# Editing a nanobody against an SseB N-terminal domain protein

Our target is an SseB protein N-terminal domain-containing protein from Microbacteriaceae.

Target sequence: MARPAPAFPKTYANRPLRTALEAFAAHPDESTLEAMLDAMTRGGLVIDLTGTTDAGDPQARTILSTDGRQILPLFTSVTELRAAVPPAARKAVRATILPAPIALRLVEGGDIVAVQFDAGSIAQIVTRPFVDRALARLSPDGE

Starting nanobody, numbered sequentially along the chain: EVQLVESGGGLVQAGGSLRLSCVASGITYSLFAMAWYRQPPGNERDWVATIFKRLTYLADSVKGRFTVSRDNAKNTLYLQMNSLEPEDTATYYCWDMLDDIWGQGTLVTVSS

This is the structural model for those sequences.
Amino acid sequence: MARPAPAFPKTYANRPLRTALEAFAAHPDESTLEAMLDAMTRGGLVIDLTGTTDAGDPQARTILSTDGRQILPLFTSVTELRAAVPPAARKAVRATILPAPIALRLVEGGDIVAVQFDAGSIAQIVTRPFVDRALARLSPDGE
Amino acid sequence: EVQLVESGGGLVQAGGSLRLSCVASGITYSLFAMAWYRQPPGNERDWVATIFKRLTYLADSVKGRFTVSRDNAKNTLYLQMNSLEPEDTATYYCWDMLDDIWGQGTLVTVSS
Repeated sequence: MARPAPAFPKTYANRPLRTALEAFAAHPDESTLEAMLDAMTRGGLVIDLTGTTDAGDPQARTILSTDGRQILPLFTSVTELRAAVPPAARKAVRATILPAPIALRLVEGGDIVAVQFDAGSIAQIVTRPFVDRALARLSPDGE
Repeated sequence: EVQLVESGGGLVQAGGSLRLSCVASGITYSLFAMAWYRQPPGNERDWVATIFKRLTYLADSVKGRFTVSRDNAKNTLYLQMNSLEPEDTATYYCWDMLDDIWGQGTLVTVSS
């Protein structure tokens, strides 16, 4: 019996990345950093599309840093996205799950200086140079 | 009430090319977050490509041979398949990720 469904069903959770985020948060060092950068580019990531109109081009929500530059929130699961949203706003949440390389490349639009993973729990900031370093691991010849 | 209909499948010799189409009827904004999947005979569906707005990403097995594109004026998503191999034999599906709607599929058979 073949297992049905898309690669990223609504119940999808990027457990390898979540584990790497937790390890880095507990013991930040070169080894946990490298593991997190490697895990960031694999599987899927949840994108917050809340506020996209029916007729509109979908827009990933960003938040502003204190200096007015943009931060892109990304999530390891829909559960984590919902945890970052006040209960009153949860019914309006719209999301999709993209392959991690596509989700990370969203930093190439606008003036985005960092991503923030799982803002409702770990809330791990990864600055643009480290995002770029993670993406560089996906060279044309390999993963 | 979006409906997706794939077409363009058929029998082709190895090394050949095919262009698949996925025509959407109904709401057009759904084409911004689309994917191609394929199901080889007797196997699970495998991811082939994703398009989100202007960004595309292809599975390693098809990089350099396949291209995904979208024509919003025609409400059509395309999969251009070049240098086809017998391992590409599958039923190909398009998927509207925002509305969670799948097409019925189009069969591609690549003979050696």

Nobody has measured binding here; every structure and outcome I describe is a computed prediction.

## 1. Isoleucine 27 to arginine

Bearing the isoleucine 27 to arginine edit, the binder is predicted to bind more strongly. In its CDR1 loop, Ile27 has no steady partner, whereas the longer, positive arginine reaches the target's Asp54 and forms a salt bridge. We carry Arg27 forward.

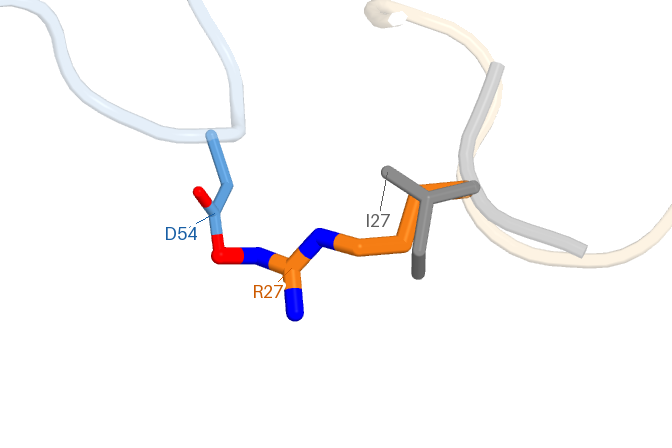
Isoleucine 27 (gray, old) to arginine (orange, new), with target Asp54 in blue. Each close-up shows one of several predicted models, with close polar atoms joined by dashes; the text follows the consensus of the predictions, so the two can differ.

## 2. Leucine 98 to phenylalanine

Swapped into the best design so far, leucine 98 to phenylalanine severely impairs predicted binding. The binder's Leu98, in CDR3, rests against target Pro58 and Thr96. With phenylalanine, the nanobody cannot be placed reliably, perhaps because the rigid ring needs too much room. Leucine stays.

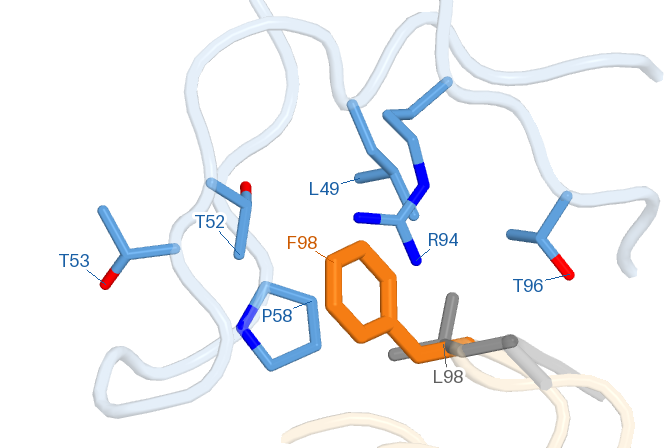
Leucine 98 to phenylalanine, with target Pro58, Arg94 and Thr96.

## 3. Phenylalanine 52 to isoleucine, leucine 98 to phenylalanine

The variant combining phenylalanine 52 to isoleucine with leucine 98 to phenylalanine is expected to engage the target far less strongly than the best design so far. Binder Phe52, in CDR2, normally covers a hydrophobic patch of target Pro58, Leu98 and Leu106. Now no convincing complex emerges. Since the edit at 98 does that alone, we cannot judge the isoleucine, and we keep neither.

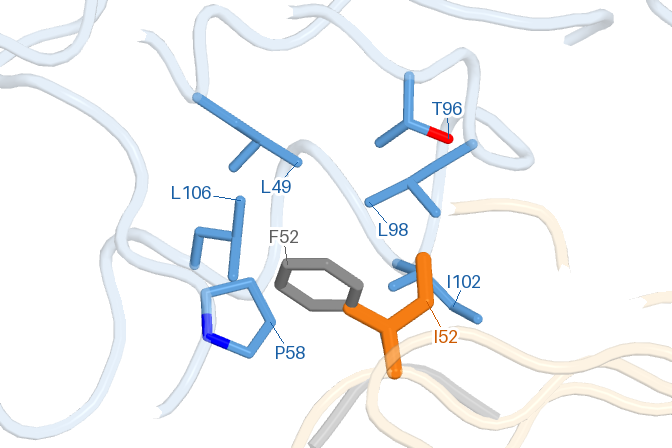
Phenylalanine 52 to isoleucine, overlaid on the earlier design's pose, with target Pro58, Leu98 and Leu106.

## 4. Arginine 27 to lysine

The way I see it, arginine 27 to lysine is a non-event for predicted binding. Yet lysine makes no lasting contact with target Asp54, so that salt bridge hardly explains our earlier gain. Perhaps a positive charge near this acidic loop is enough. Arg27 remains.

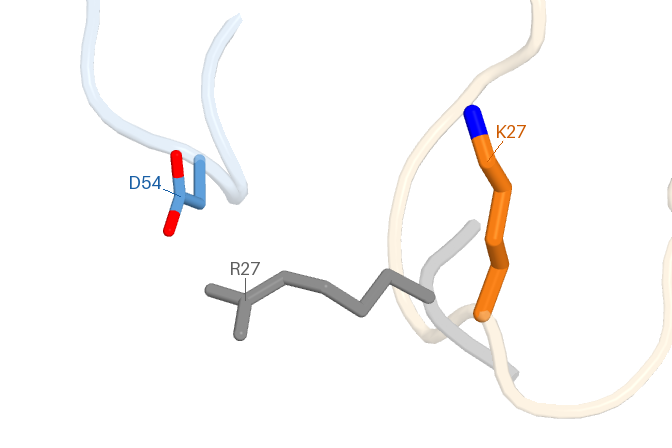
Arginine 27 to lysine, with target Asp54.

## 5. Phenylalanine 52 to isoleucine, threonine 56 to asparagine

With phenylalanine 52 to isoleucine and threonine 56 to asparagine, the binder is predicted to bind far less strongly. Its position on the target becomes uncertain. Binder Thr56 only grazes target Ile102 and Arg105 beforehand, so I suspect the loss of the well-packed ring at 52, though neither edit is tested alone. Both are dropped.

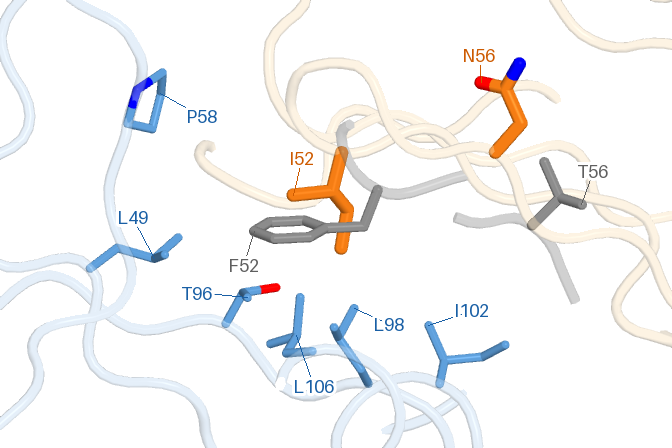
Phenylalanine 52 to isoleucine and threonine 56 to asparagine, with target Pro58, Leu98, Ile102 and Leu106.

## 6. Phenylalanine 32 to isoleucine, leucine 98 to phenylalanine

Introduced together, phenylalanine 32 to isoleucine and leucine 98 to phenylalanine sharply weaken modelled binding. Binder Phe32 ordinarily lies against target Asp57 and Pro58, but this variant finds no dependable fit. Phenylalanine at 98 could account for all of that, so we learn little about position 32 and keep neither edit.

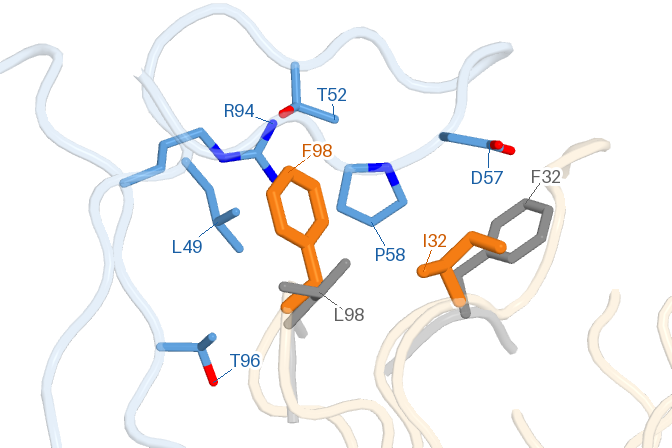
Phenylalanine 32 to isoleucine and leucine 98 to phenylalanine, with target Asp57, Pro58 and Thr96.

## 7. Arginine 27 to glutamate, tyrosine 57 to tryptophan

The variant with arginine 27 to glutamate and tyrosine 57 to tryptophan is computed to engage the target much more weakly than the best design so far. Glu27 loses the contact with target Asp54, which may repel it. Trp57 still touches target Pro101 and Ile102 but trades Pro99 for Leu138. Either charge or bulk could be responsible, and we set both aside.

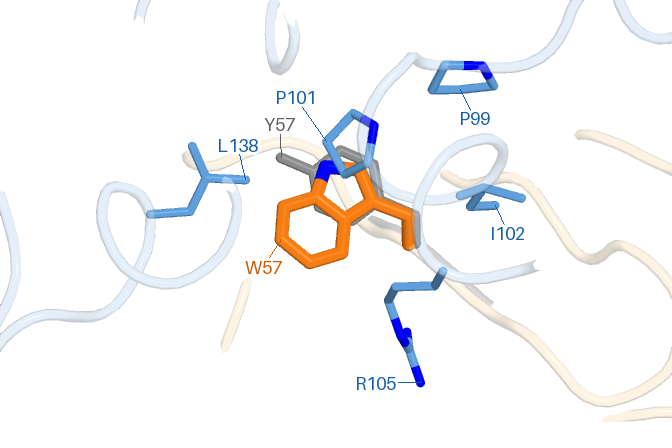
Tyrosine 57 to tryptophan, with target Pro99, Pro101, Ile102 and Leu138.

## 8. Aspartate 99 to arginine, aspartate 100 to glutamate

As I read it, aspartate 99 to arginine with aspartate 100 to glutamate is a gain for predicted binding. Binder position 99 gives up a salt bridge with target Arg94 for a hydrogen bond to the backbone of Asp54. Next door, Asp100 has no regular partner, but glutamate, one carbon longer, forms a salt bridge with target Lys10. Binder Trp102 also gains a hydrogen bond to the backbone of target Pro4. We cannot divide the credit, and both edits go forward.

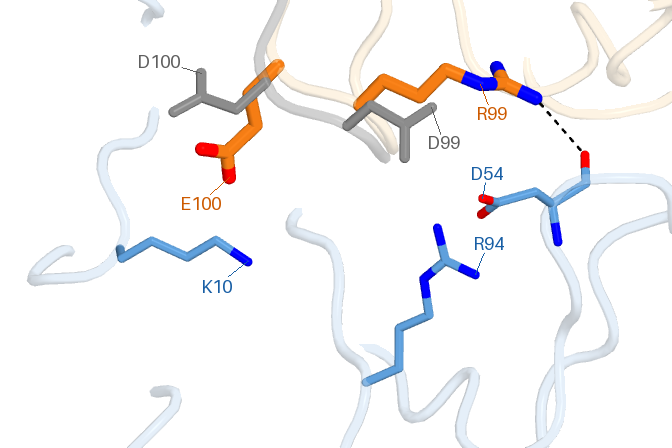
Aspartate 99 to arginine and aspartate 100 to glutamate, with target Lys10, Asp54 and Arg94.

## 9. Phenylalanine 32 to lysine

Bearing phenylalanine 32 to lysine, the binder has about the same predicted strength. Lysine preserves the packing against target Asp57 and Pro58 and adds a salt bridge to Asp57, but binder Lys53 loses its own bridge to that aspartate. One seems simply to replace the other. We stay with Phe32.

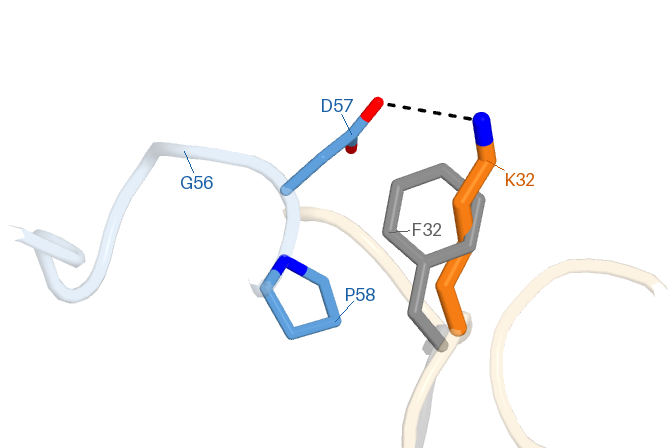
Phenylalanine 32 to lysine, with target Gly56, Asp57 and Pro58.

## 10. Phenylalanine 52 to arginine, leucine 55 to phenylalanine

Placed in the best design so far, phenylalanine 52 to arginine and leucine 55 to phenylalanine greatly impair expected binding. Beforehand, Phe52 nestles among target Ile47, Pro58, Leu98 and Leu106, while Leu55 leans on the target helix at Ile102 and Arg105. Afterward, there is no trustworthy arrangement. Burying a charge in that oily patch is a plausible cause, although the larger ring at 55 may contribute. We take neither.

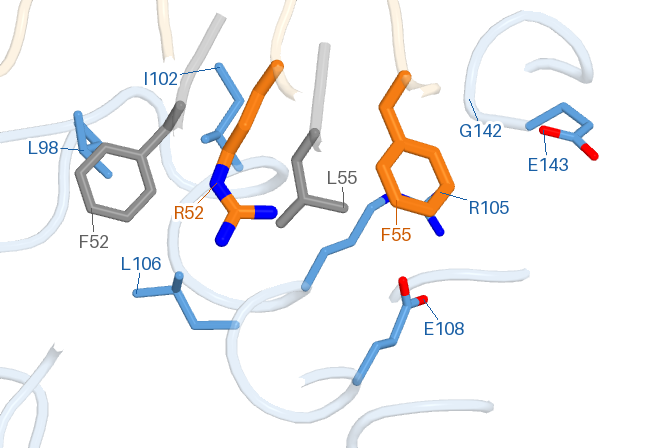
Phenylalanine 52 to arginine and leucine 55 to phenylalanine, with target Leu98, Ile102, Arg105 and Leu106.

## 11. Methionine 97 to leucine

The methionine 97 to leucine variant is predicted to engage the target more strongly than the best design so far. Methionine's packing against target Leu98 gives way to a hydrogen bond from the binder's backbone to target Thr96. Leucine's side chain cannot form hydrogen bonds, so I infer that its shape helps CDR3 settle against this strand. We adopt Leu97.

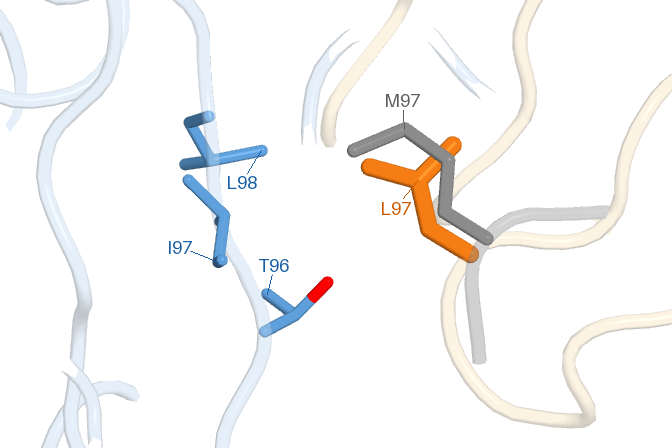
Methionine 97 to leucine, with target Thr96, Ile97 and Leu98.

## 12. Threonine 50 to tyrosine, tyrosine 57 to isoleucine

To my eye, threonine 50 to tyrosine with tyrosine 57 to isoleucine is a gain for modelled binding. The small Thr50 touches target Pro99 and Ile102; tyrosine spreads across target Phe8, Leu98 and Pro99, a nonpolar surface that should suit a broad ring. Ile57 keeps its predecessor's target partners, Pro99, Pro101 and Ile102. The contacts point toward position 50, but this pair alone cannot establish that. Both edits are kept.

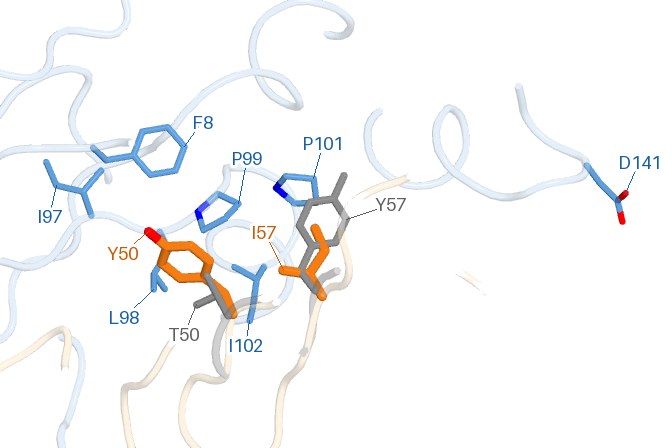
Threonine 50 to tyrosine and tyrosine 57 to isoleucine, with target Phe8, Leu98, Pro99, Pro101 and Ile102.

## 13. Lysine 53 to aspartate, arginine 99 to isoleucine

Carrying lysine 53 to aspartate and arginine 99 to isoleucine, the binder is expected to bind far more weakly. Both original residues hold the target's acidic loop: Lys53 pairs with Asp57 and hydrogen-bonds to the backbone of Pro58, while Arg99 bonds to the backbone of Asp54. The variant has no well-defined placement, plausibly because it removes two positive hydrogen-bond donors and points a negative charge at the loop. We discard both edits.

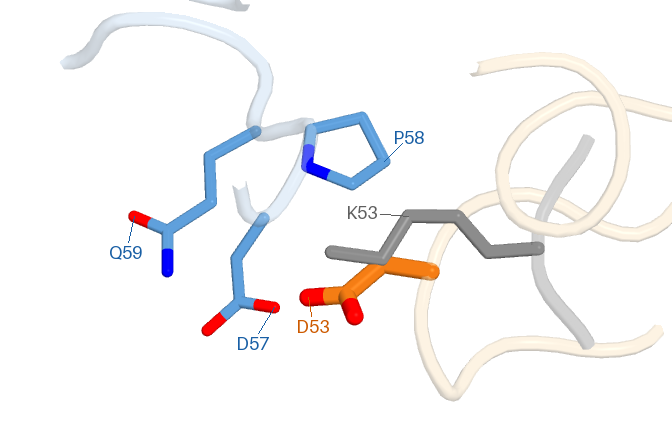
Lysine 53 to aspartate, with target Asp57, Pro58 and Gln59.

## 14. Tyrosine 50 to threonine

Swapped into the best design so far, tyrosine 50 to threonine badly impairs predicted binding. Threonine returns to target Pro99 and Ile102, abandoning Phe8 and Leu98. The effects spread: binder Trp47, Leu55 and Thr56 lose contacts with target Pro99, Leu106 and Arg105, respectively. New hydrogen bonds from binder Arg45 to the target backbone at Ala5 and Pro6 apparently cannot compensate. This isolates Tyr50 as important, at least alongside Ile57, and we retain it.

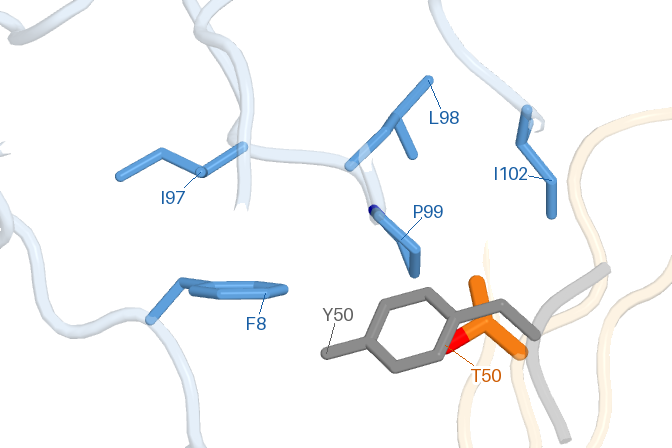
Tyrosine 50 to threonine, with target Phe8, Leu98, Pro99 and Ile102.

## 15. Threonine 56 to alanine

The threonine 56 to alanine variant is computed to engage the target about as strongly as the best design so far. The hydrogen bond from this residue's backbone to target Arg105 disappears, and alanine merely brushes target Ile102, which suggests that the bond contributes little. Thr56 stays.

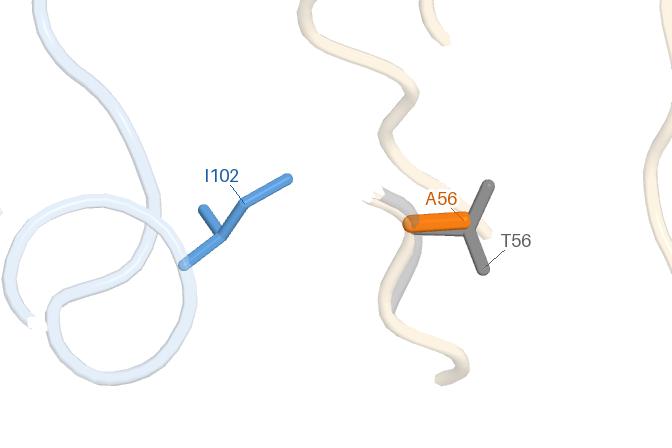
Threonine 56 to alanine, with target Ile102.

## What this target wants from a binder

The best design overall is variant 12: EVQLVESGGGLVQAGGSLRLSCVASGRTYSLFAMAWYRQPPGNERDWVAYIFKRLTILADSVKGRFTVSRDNAKNTLYLQMNSLEPEDTATYYCWDLLREIWGQGTLVTVSS

It carries Arg27, Tyr50, Ile57, Leu97, Arg99 and Glu100. Its interface is modelled with confidence, and its predicted binding is far better than at the start.

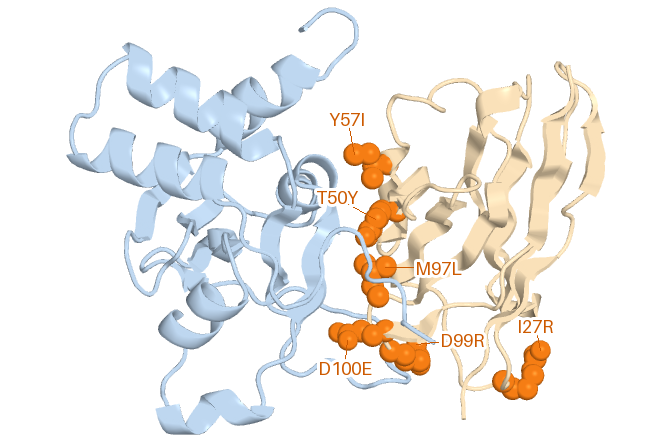
The final complex, with the target pale blue, the binder pale orange and the changed side chains as orange spheres.

The predictions favor a hydrophobic center built on CDR2. That means aromatic rings at binder positions 50 and 52, around target Leu98, with aliphatic Leu55 and Ile57 against the neighboring helix. The binder's Tyr37, Trp95 and Trp102 meet target Pro6, and its Trp47 meets Pro99, although no edit tests these.

Around that center, they favor complementary charge: binder Lys53 and Arg99 toward the acidic loop, and Glu100 toward target Lys10. They also favor a positive residue at 27 and leucine at 97, though neither holds a steady contact in the final complex, so contacts leave those gains partly unexplained. Position 32 tolerates lysine, and 56 tolerates alanine.

Most clearly, the predictions disfavor phenylalanine at binder position 98 and shrinking Tyr50 to threonine. On the weaker evidence of paired edits, they also argue against losing the ring at 52, adding bulk at 55 or 57, and facing the acidic loop with a negative charge at 27 or 53.